The target is CYQ88_06600, a UPF0225 family protein from Piscirickettsiaceae. The binding site spans several strands and their neighbouring loops, mixing aromatic side chains with prolines and polar groups.

Target sequence: MSKLCPCGSKKTYSNCCEPFHLGQATAQTAEALMRSRYSAYVLENETYLLKTWAKTTRPGQIPFEKGLVWTKLRVIKTQKGQATDTEGKVWFKAYYQQADQKGVMSEKSFFIRDEQSQWVYVNGEVR

Starting minibinder: DLARRLHRRVRRQYERVYKQSDIAQKRALVLIFLRFEGRQRQILREAAESADAGSERSRREADRRLRELAREFERRMEELLREFQQ

Folding the sequences together gives this model.
Amino acid sequence: MSKLCPCGSKKTYSNCCEPFHLGQATAQTAEALMRSRYSAYVLENETYLLKTWAKTTRPGQIPFEKGLVWTKLRVIKTQKGQATDTEGKVWFKAYYQQADQKGVMSEKSFFIRDEQSQWVYVNGEVR
Amino acid sequence: DLARRLHRRVRRQYERVYKQSDIAQKRALVLIFLRFEGRQRQILREAAESADAGSERSRREADRRLRELAREFERRMEELLREFQQ
Repeated sequence: MSKLCPCGSKKTYSNCCEPFHLGQATAQTAEALMRSRYSAYVLENETYLLKTWAKTTRPGQIPFEKGLVWTKLRVIKTQKGQATDTEGKVWFKAYYQQADQKGVMSEKSFFIRDEQSQWVYVNGEVR
Repeated sequence: DLARRLHRRVRRQYERVYKQSDIAQKRALVLIFLRFEGRQRQILREAAESADAGSERSRREADRRLRELAREFERRMEELLREFQQ
């Protein structure tokens, strides 16, 4: 039974984010990178998150919150971040549940191309 | 009001740690603080919906839960700071 991708694309994981996580494909837009990183947060795939993080801002480790389940991703808008751009911004809301509590986290994320012309995450405003 | 006082105290601690954190740490802190706020609201809602709402006993029980929650958050914040320093 194929599982839907956590990013909310309505595609199966194997036809959406899994190739990125396995290193078989690279994201062609900032939004695609952001969705693949969201799926990696859902799956607690630290290696992928660090690999796709700009070296200048990359953390030493990623603290995953115990018992947190990401339930929905909503991309609000993007600015640049297309195949021909060198930088991009993505605004999104990530919905979560922890025990009996539901909530939403908002982020404005900033992306650039690295030395190999691959999209990487730089930083963001989280609230 | 106890809930408001505890929220201010917890928020000040959260803000101090947040300012000195990288973006991955900031994301973790936001989630923990949002959880604190959600649980505080839940405690207040449950007290208002109880059979003895408004009683001194109900009020003391809600206050006990609010104080426990604030201490739990403060302990979690200290743990996170140690993790950030590794």

The 86-residue binder makes most of its contacts through helix 2, with support from helix 3. All structures and binding effects here are computed estimates that only experiments could confirm. Each mutant is compared with the baseline, meaning the best design so far.

## Mutant 1: R35F

R35F is predicted to bind more tightly and becomes the baseline. On helix 2, arginine forms a salt bridge with target Glu65 and lies against Gln98, while phenylalanine keeps only the Gln98 contact. An aromatic ring may suit this surface better than a flexible, charged chain.

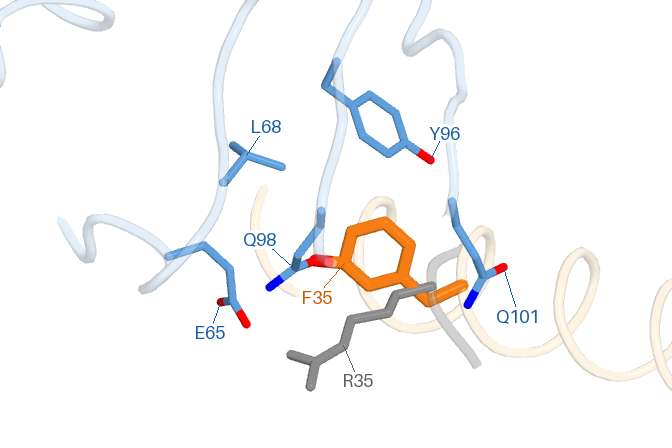
R35F near target Glu65 and Gln98, with the old side chain gray, the new one orange and target residues blue. Dashes in these pictures mark polar contacts in a single prediction; some don't hold up in repeat predictions, and the text doesn't count them.

## Mutant 2: I23S, R27F, L31W

Combining I23S, R27F and L31W ranks far lower, with no reliable bound model. These helix 2 positions are central: Ile23 contacts target Trp53 and Tyr121, Arg27 pairs with target Glu107, and Leu31 nestles against target Trp70, Tyr96 and Met105. Lost packing, lost charge and crowding could all contribute.

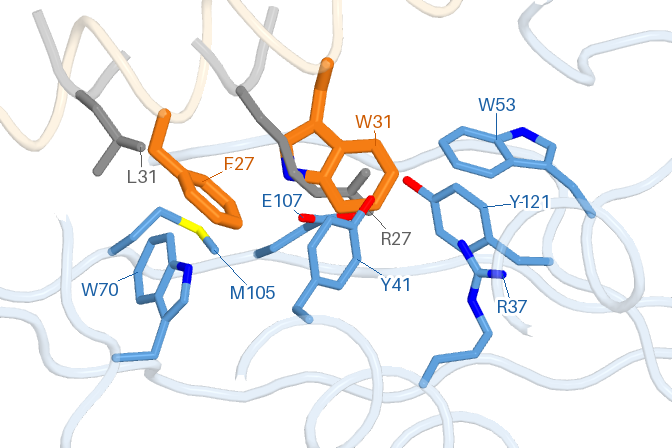
R27F and L31W beside target Tyr41, Trp70, Met105 and Glu107.

## Mutant 3: D22P, R27A, L31G

D22P with R27A and L31G is a much poorer predicted binder and cannot be placed with confidence. The binder's loop residue Asp22 only grazes target Pro59, so stripping the well-connected side chains at 27 and 31 is the likelier cause. Glycine may also destabilize the helix.

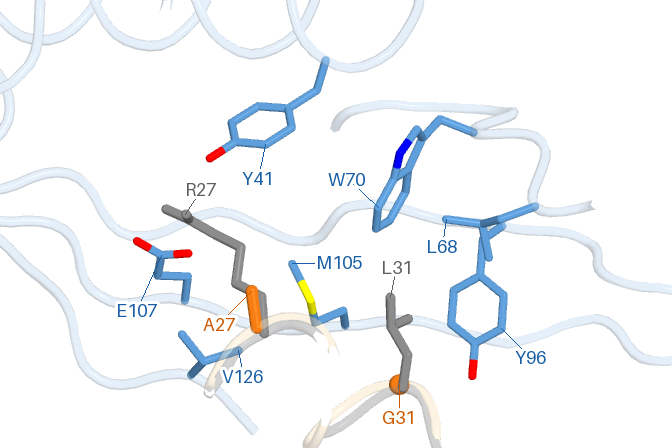
R27A and L31G laid onto the baseline pose, near target Tyr41, Trp70 and Met105.

## Mutant 4: D22N, I23Q, R59L

D22N, I23Q and R59L together rank higher, and all are carried forward. Binder Gln23 preserves isoleucine's packing against target Trp53, Tyr121, Asn123 and Gly124, adding hydrogen bonds to Tyr121 and the Gly124 backbone. That plausibly explains the gain, though it is not isolated. Binder position 22 stays peripheral, and position 59 makes no lasting contact either way.

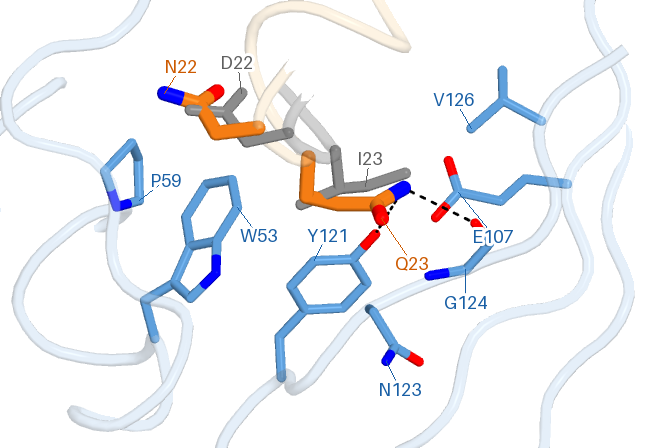
I23Q and D22N with target Trp53, Pro59, Tyr121 and Gly124.

## Mutant 5: A28L, Q42R

A28L plus Q42R ranks about the same, so the baseline stands. On helix 2, Leu28 reaches beyond target Pro63 to Glu65, and Arg42 turns a hydrogen bond with target Asp100 into a salt bridge. Binder Arg39, however, loses its links to target Asp100 and Gln101, perhaps cancelling the gains.

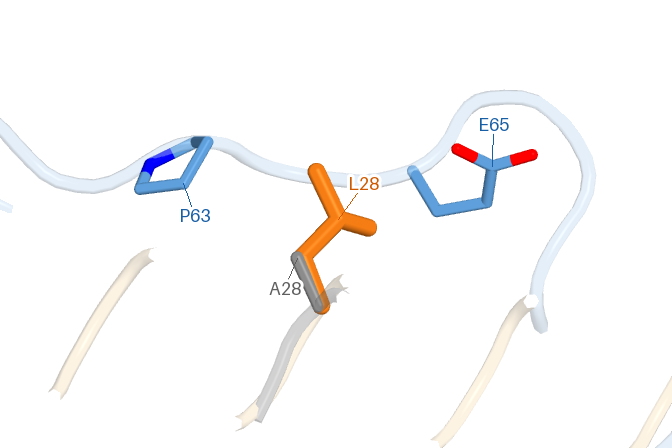
A28L beside target Pro63 and Glu65.

## Mutant 6: R27K

R27K is predicted to bind more weakly. Lysine retains the salt bridge to target Glu107, but loses arginine's hydrogen bonds to Tyr41 and Tyr121 and sits near the target's positively charged Arg37. Charge alone apparently cannot replace the broad, hydrogen-bonding guanidinium group.

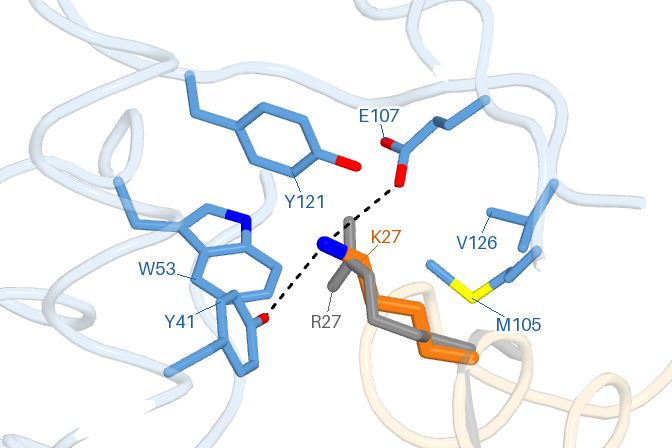
R27K among target Tyr41, Glu107 and Tyr121.

## Mutant 7: R27F

R27F on its own ranks lower. The ring rests against target Tyr41, Trp70, Met105 and Val126, but supplies neither arginine's hydrogen bonds nor its salt bridge. Extra nonpolar contact seems a poor exchange here.

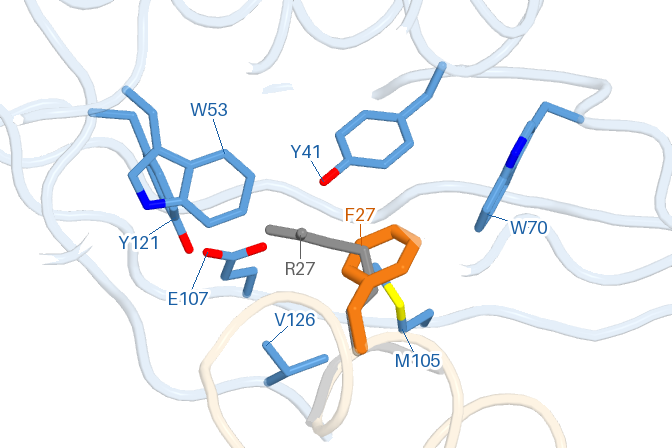
R27F with target Tyr41, Trp70, Met105 and Val126.

## Mutant 8: A24F, L34M, R39W

The A24F, L34M and R39W mutant ranks far lower, and its placement is uncertain. Along baseline helix 2, Ala24 fits against target Trp53 and Pro59, Leu34 touches target Met105, and Arg39 pairs with target Asp100. Phenylalanine may not fit alanine's space, although the other substitutions could contribute.

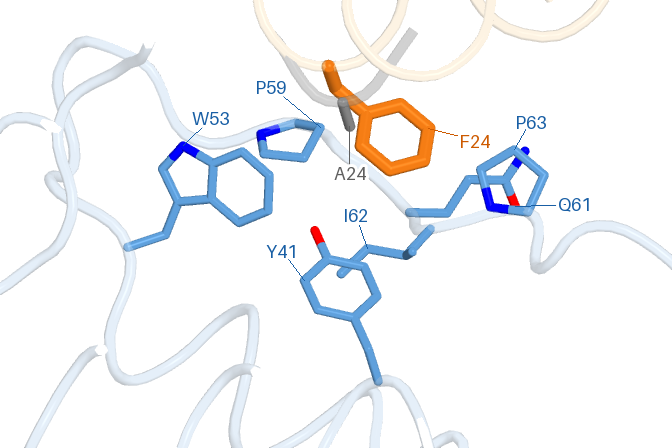
A24F near target Trp53, Pro59 and Ile62.

## Mutant 9: L31Y

L31Y is predicted to bind far more weakly and yields no trustworthy complex. Binder Leu31 is surrounded by target Glu65, Leu68, Trp70, Tyr96 and Met105. This largely hydrophobic pocket probably cannot accommodate a longer, rigid ring with a polar tip.

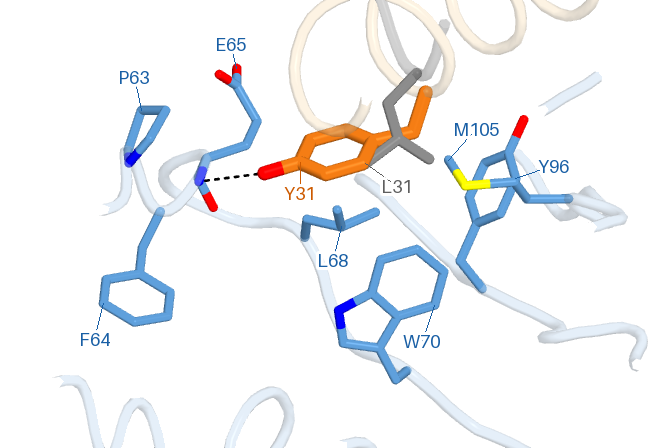
L31Y amid target Leu68, Trp70, Tyr96 and Met105.

## Mutant 10: A24L, R39K, Q42R

A24L, R39K and Q42R give a much poorer predicted binder, without a dependable pose. In the baseline, binder Arg39 and Gln42 both engage target Asp100. Since R39K preserves charge and Q42R is tolerated in mutant 5, suspicion falls on leucine crowding target Trp53 and Pro59, though it is not tested alone.

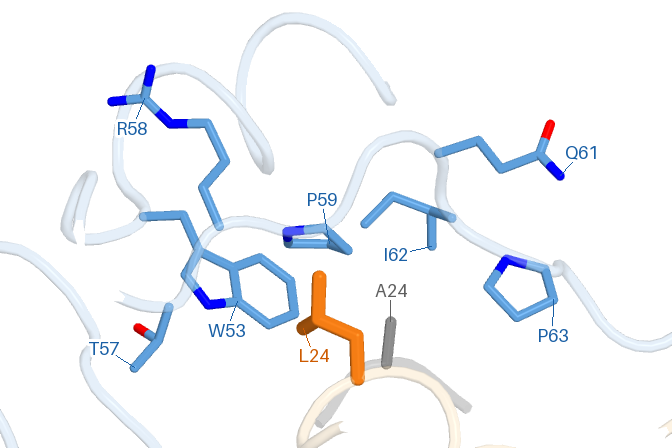
A24L laid onto the baseline pose, beside target Trp53 and Pro59.

## Mutant 11: Q23I, F35R

Q23I and F35R, which restore two starting residues, rank far lower. Binder Ile23 keeps its packing but cannot hydrogen-bond to target Tyr121 or Gly124. Binder position 35 loses a backbone hydrogen bond with target Gln101, and binder Arg39 releases target Asp100 and Gln101. This supports Gln23 and Phe35 as a pair without separating their effects.

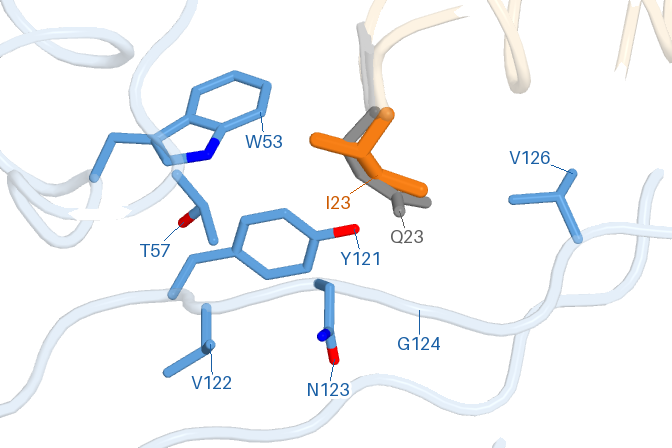
Q23I with target Trp53, Tyr121 and Gly124.

## Mutant 12: N22W

N22W is a poorer predicted binder. Asparagine in this binder loop brushes target Pro59, whereas tryptophan finds no steady partner. Contacts elsewhere shift, with gains at target Val126 and Tyr96 and losses at Pro63, Glu65 and Gln98, but offer no clear explanation.

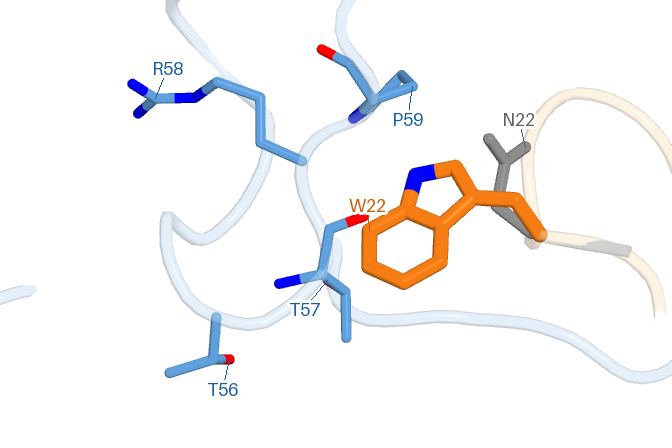
N22W near target Thr57, Arg58 and Pro59.

## Mutant 13: L34K, R39Q

L34K with R39Q is predicted to bind more tightly, and both join the baseline. Binder Lys34 trades packing on target Met105 for a hydrogen bond to the Val104 backbone. Binder Gln39 simply rests against target Gln101. The salt bridge to target Asp100 disappears, as do backbone hydrogen bonds linking binder positions 35 and 39 with Gln101. The new bond may help, but the contacts do not fully explain the gain.

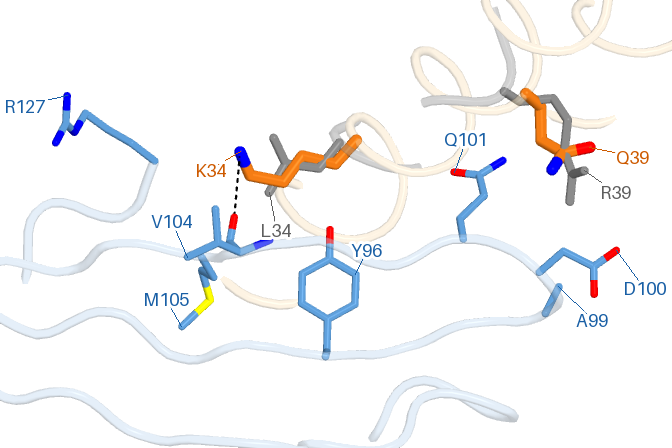
L34K and R39Q with target Asp100, Gln101, Val104 and Met105.

## Mutant 14: Q25V

Q25V ranks higher and is kept. Glutamine at this helix 2 position only skims target Pro63, and valine has no persistent target contact, so the effect is probably indirect. Binder Leu31, Leu80 and Phe84 gain packing on target Glu65, Pro63 and Gln61 respectively, while binder Arg27 loses its hydrogen bond to target Tyr121.

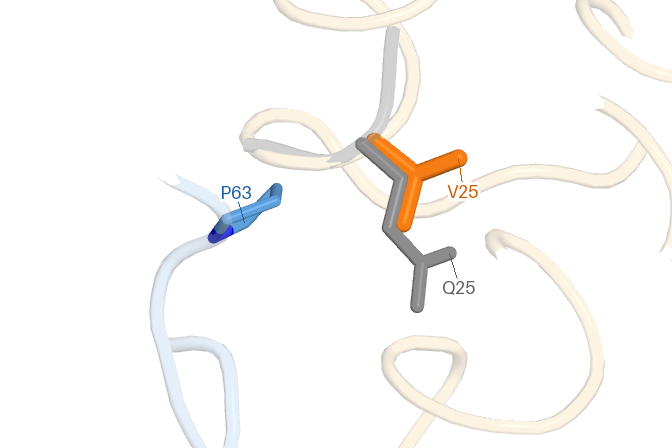
Q25V beside target Pro63.

## Mutant 15: N22E, F35R

N22E plus F35R is predicted to bind far more weakly. Binder Glu22 remains marginal, while Arg35 keeps contact with target Gln98 but loses phenylalanine's hold on Ala99 and Gln101. The binder's C-terminal end also loses contacts with target Gly60, Gln61 and Pro63. Given mutant 1, F35R is the likelier cause.

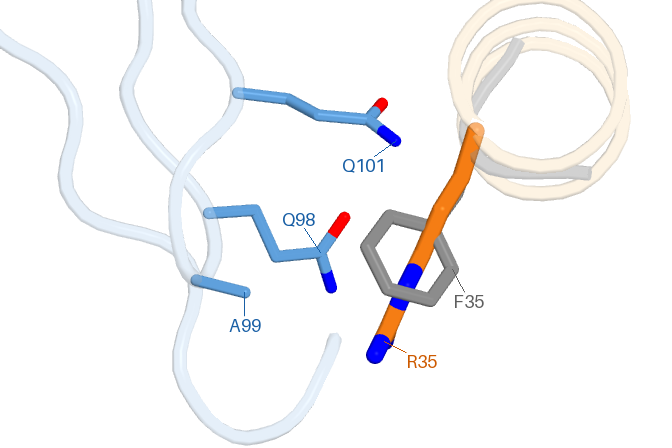
F35R with target Gln98, Ala99 and Gln101.

## Mutant 16: R76Y

R76Y leaves the ranking essentially unchanged and is not adopted. On helix 3, tyrosine replaces the salt bridge to target Glu65 with a hydrogen bond, and binder Leu31 loses touch with that glutamate. A positive charge appears dispensable here.

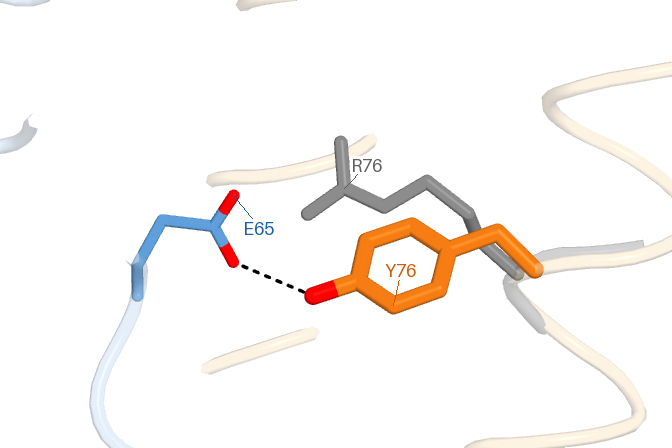
R76Y beside target Glu65.

## What this target wants

The best design is mutant 14, which ranks far higher than the start and carries D22N, I23Q, Q25V, L34K, R35F, R39Q and R59L.

Final sequence: DLARRLHRRVRRQYERVYKQSNQAVKRALVLIFKFFEGQQRQILREAAESADAGSERSLREADRRLRELAREFERRMEELLREFQQ

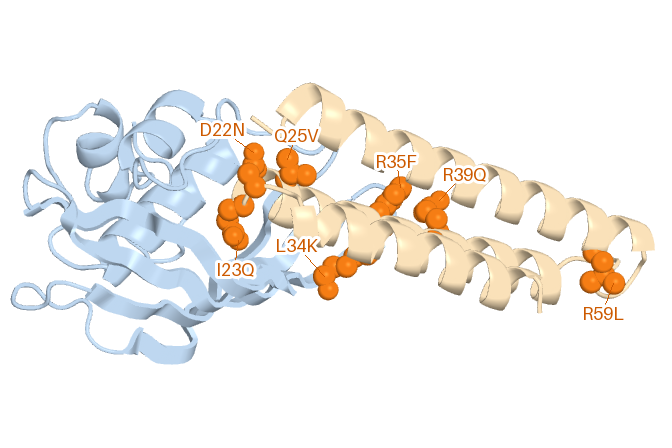
The final complex, with the target pale blue, the binder pale orange and side chains that differ from the start as orange spheres.

The predictions favor a binder helix that combines polar anchors with closely fitted packing. That means Gln23 hydrogen-bonding to target Tyr121 and Gly124, Arg27 hydrogen-bonding to target Tyr41, Leu31 filling the target's Trp70, Tyr96 and Met105 pocket, and Phe35 covering target Gln98 to Gln101. They also favor binder Val25 and, as a pair, Lys34 and Gln39. In the model, binder Leu80 and Phe84 add support around target Pro63.

The predictions argue against lysine or phenylalanine at binder position 27, tyrosine at 31, arginine at 35 and tryptophan at 22. Position 24 is probably best kept small, though that evidence comes only from combined substitutions. Overall, shape and well-placed hydrogen bonds appear to matter more than preserving every salt bridge.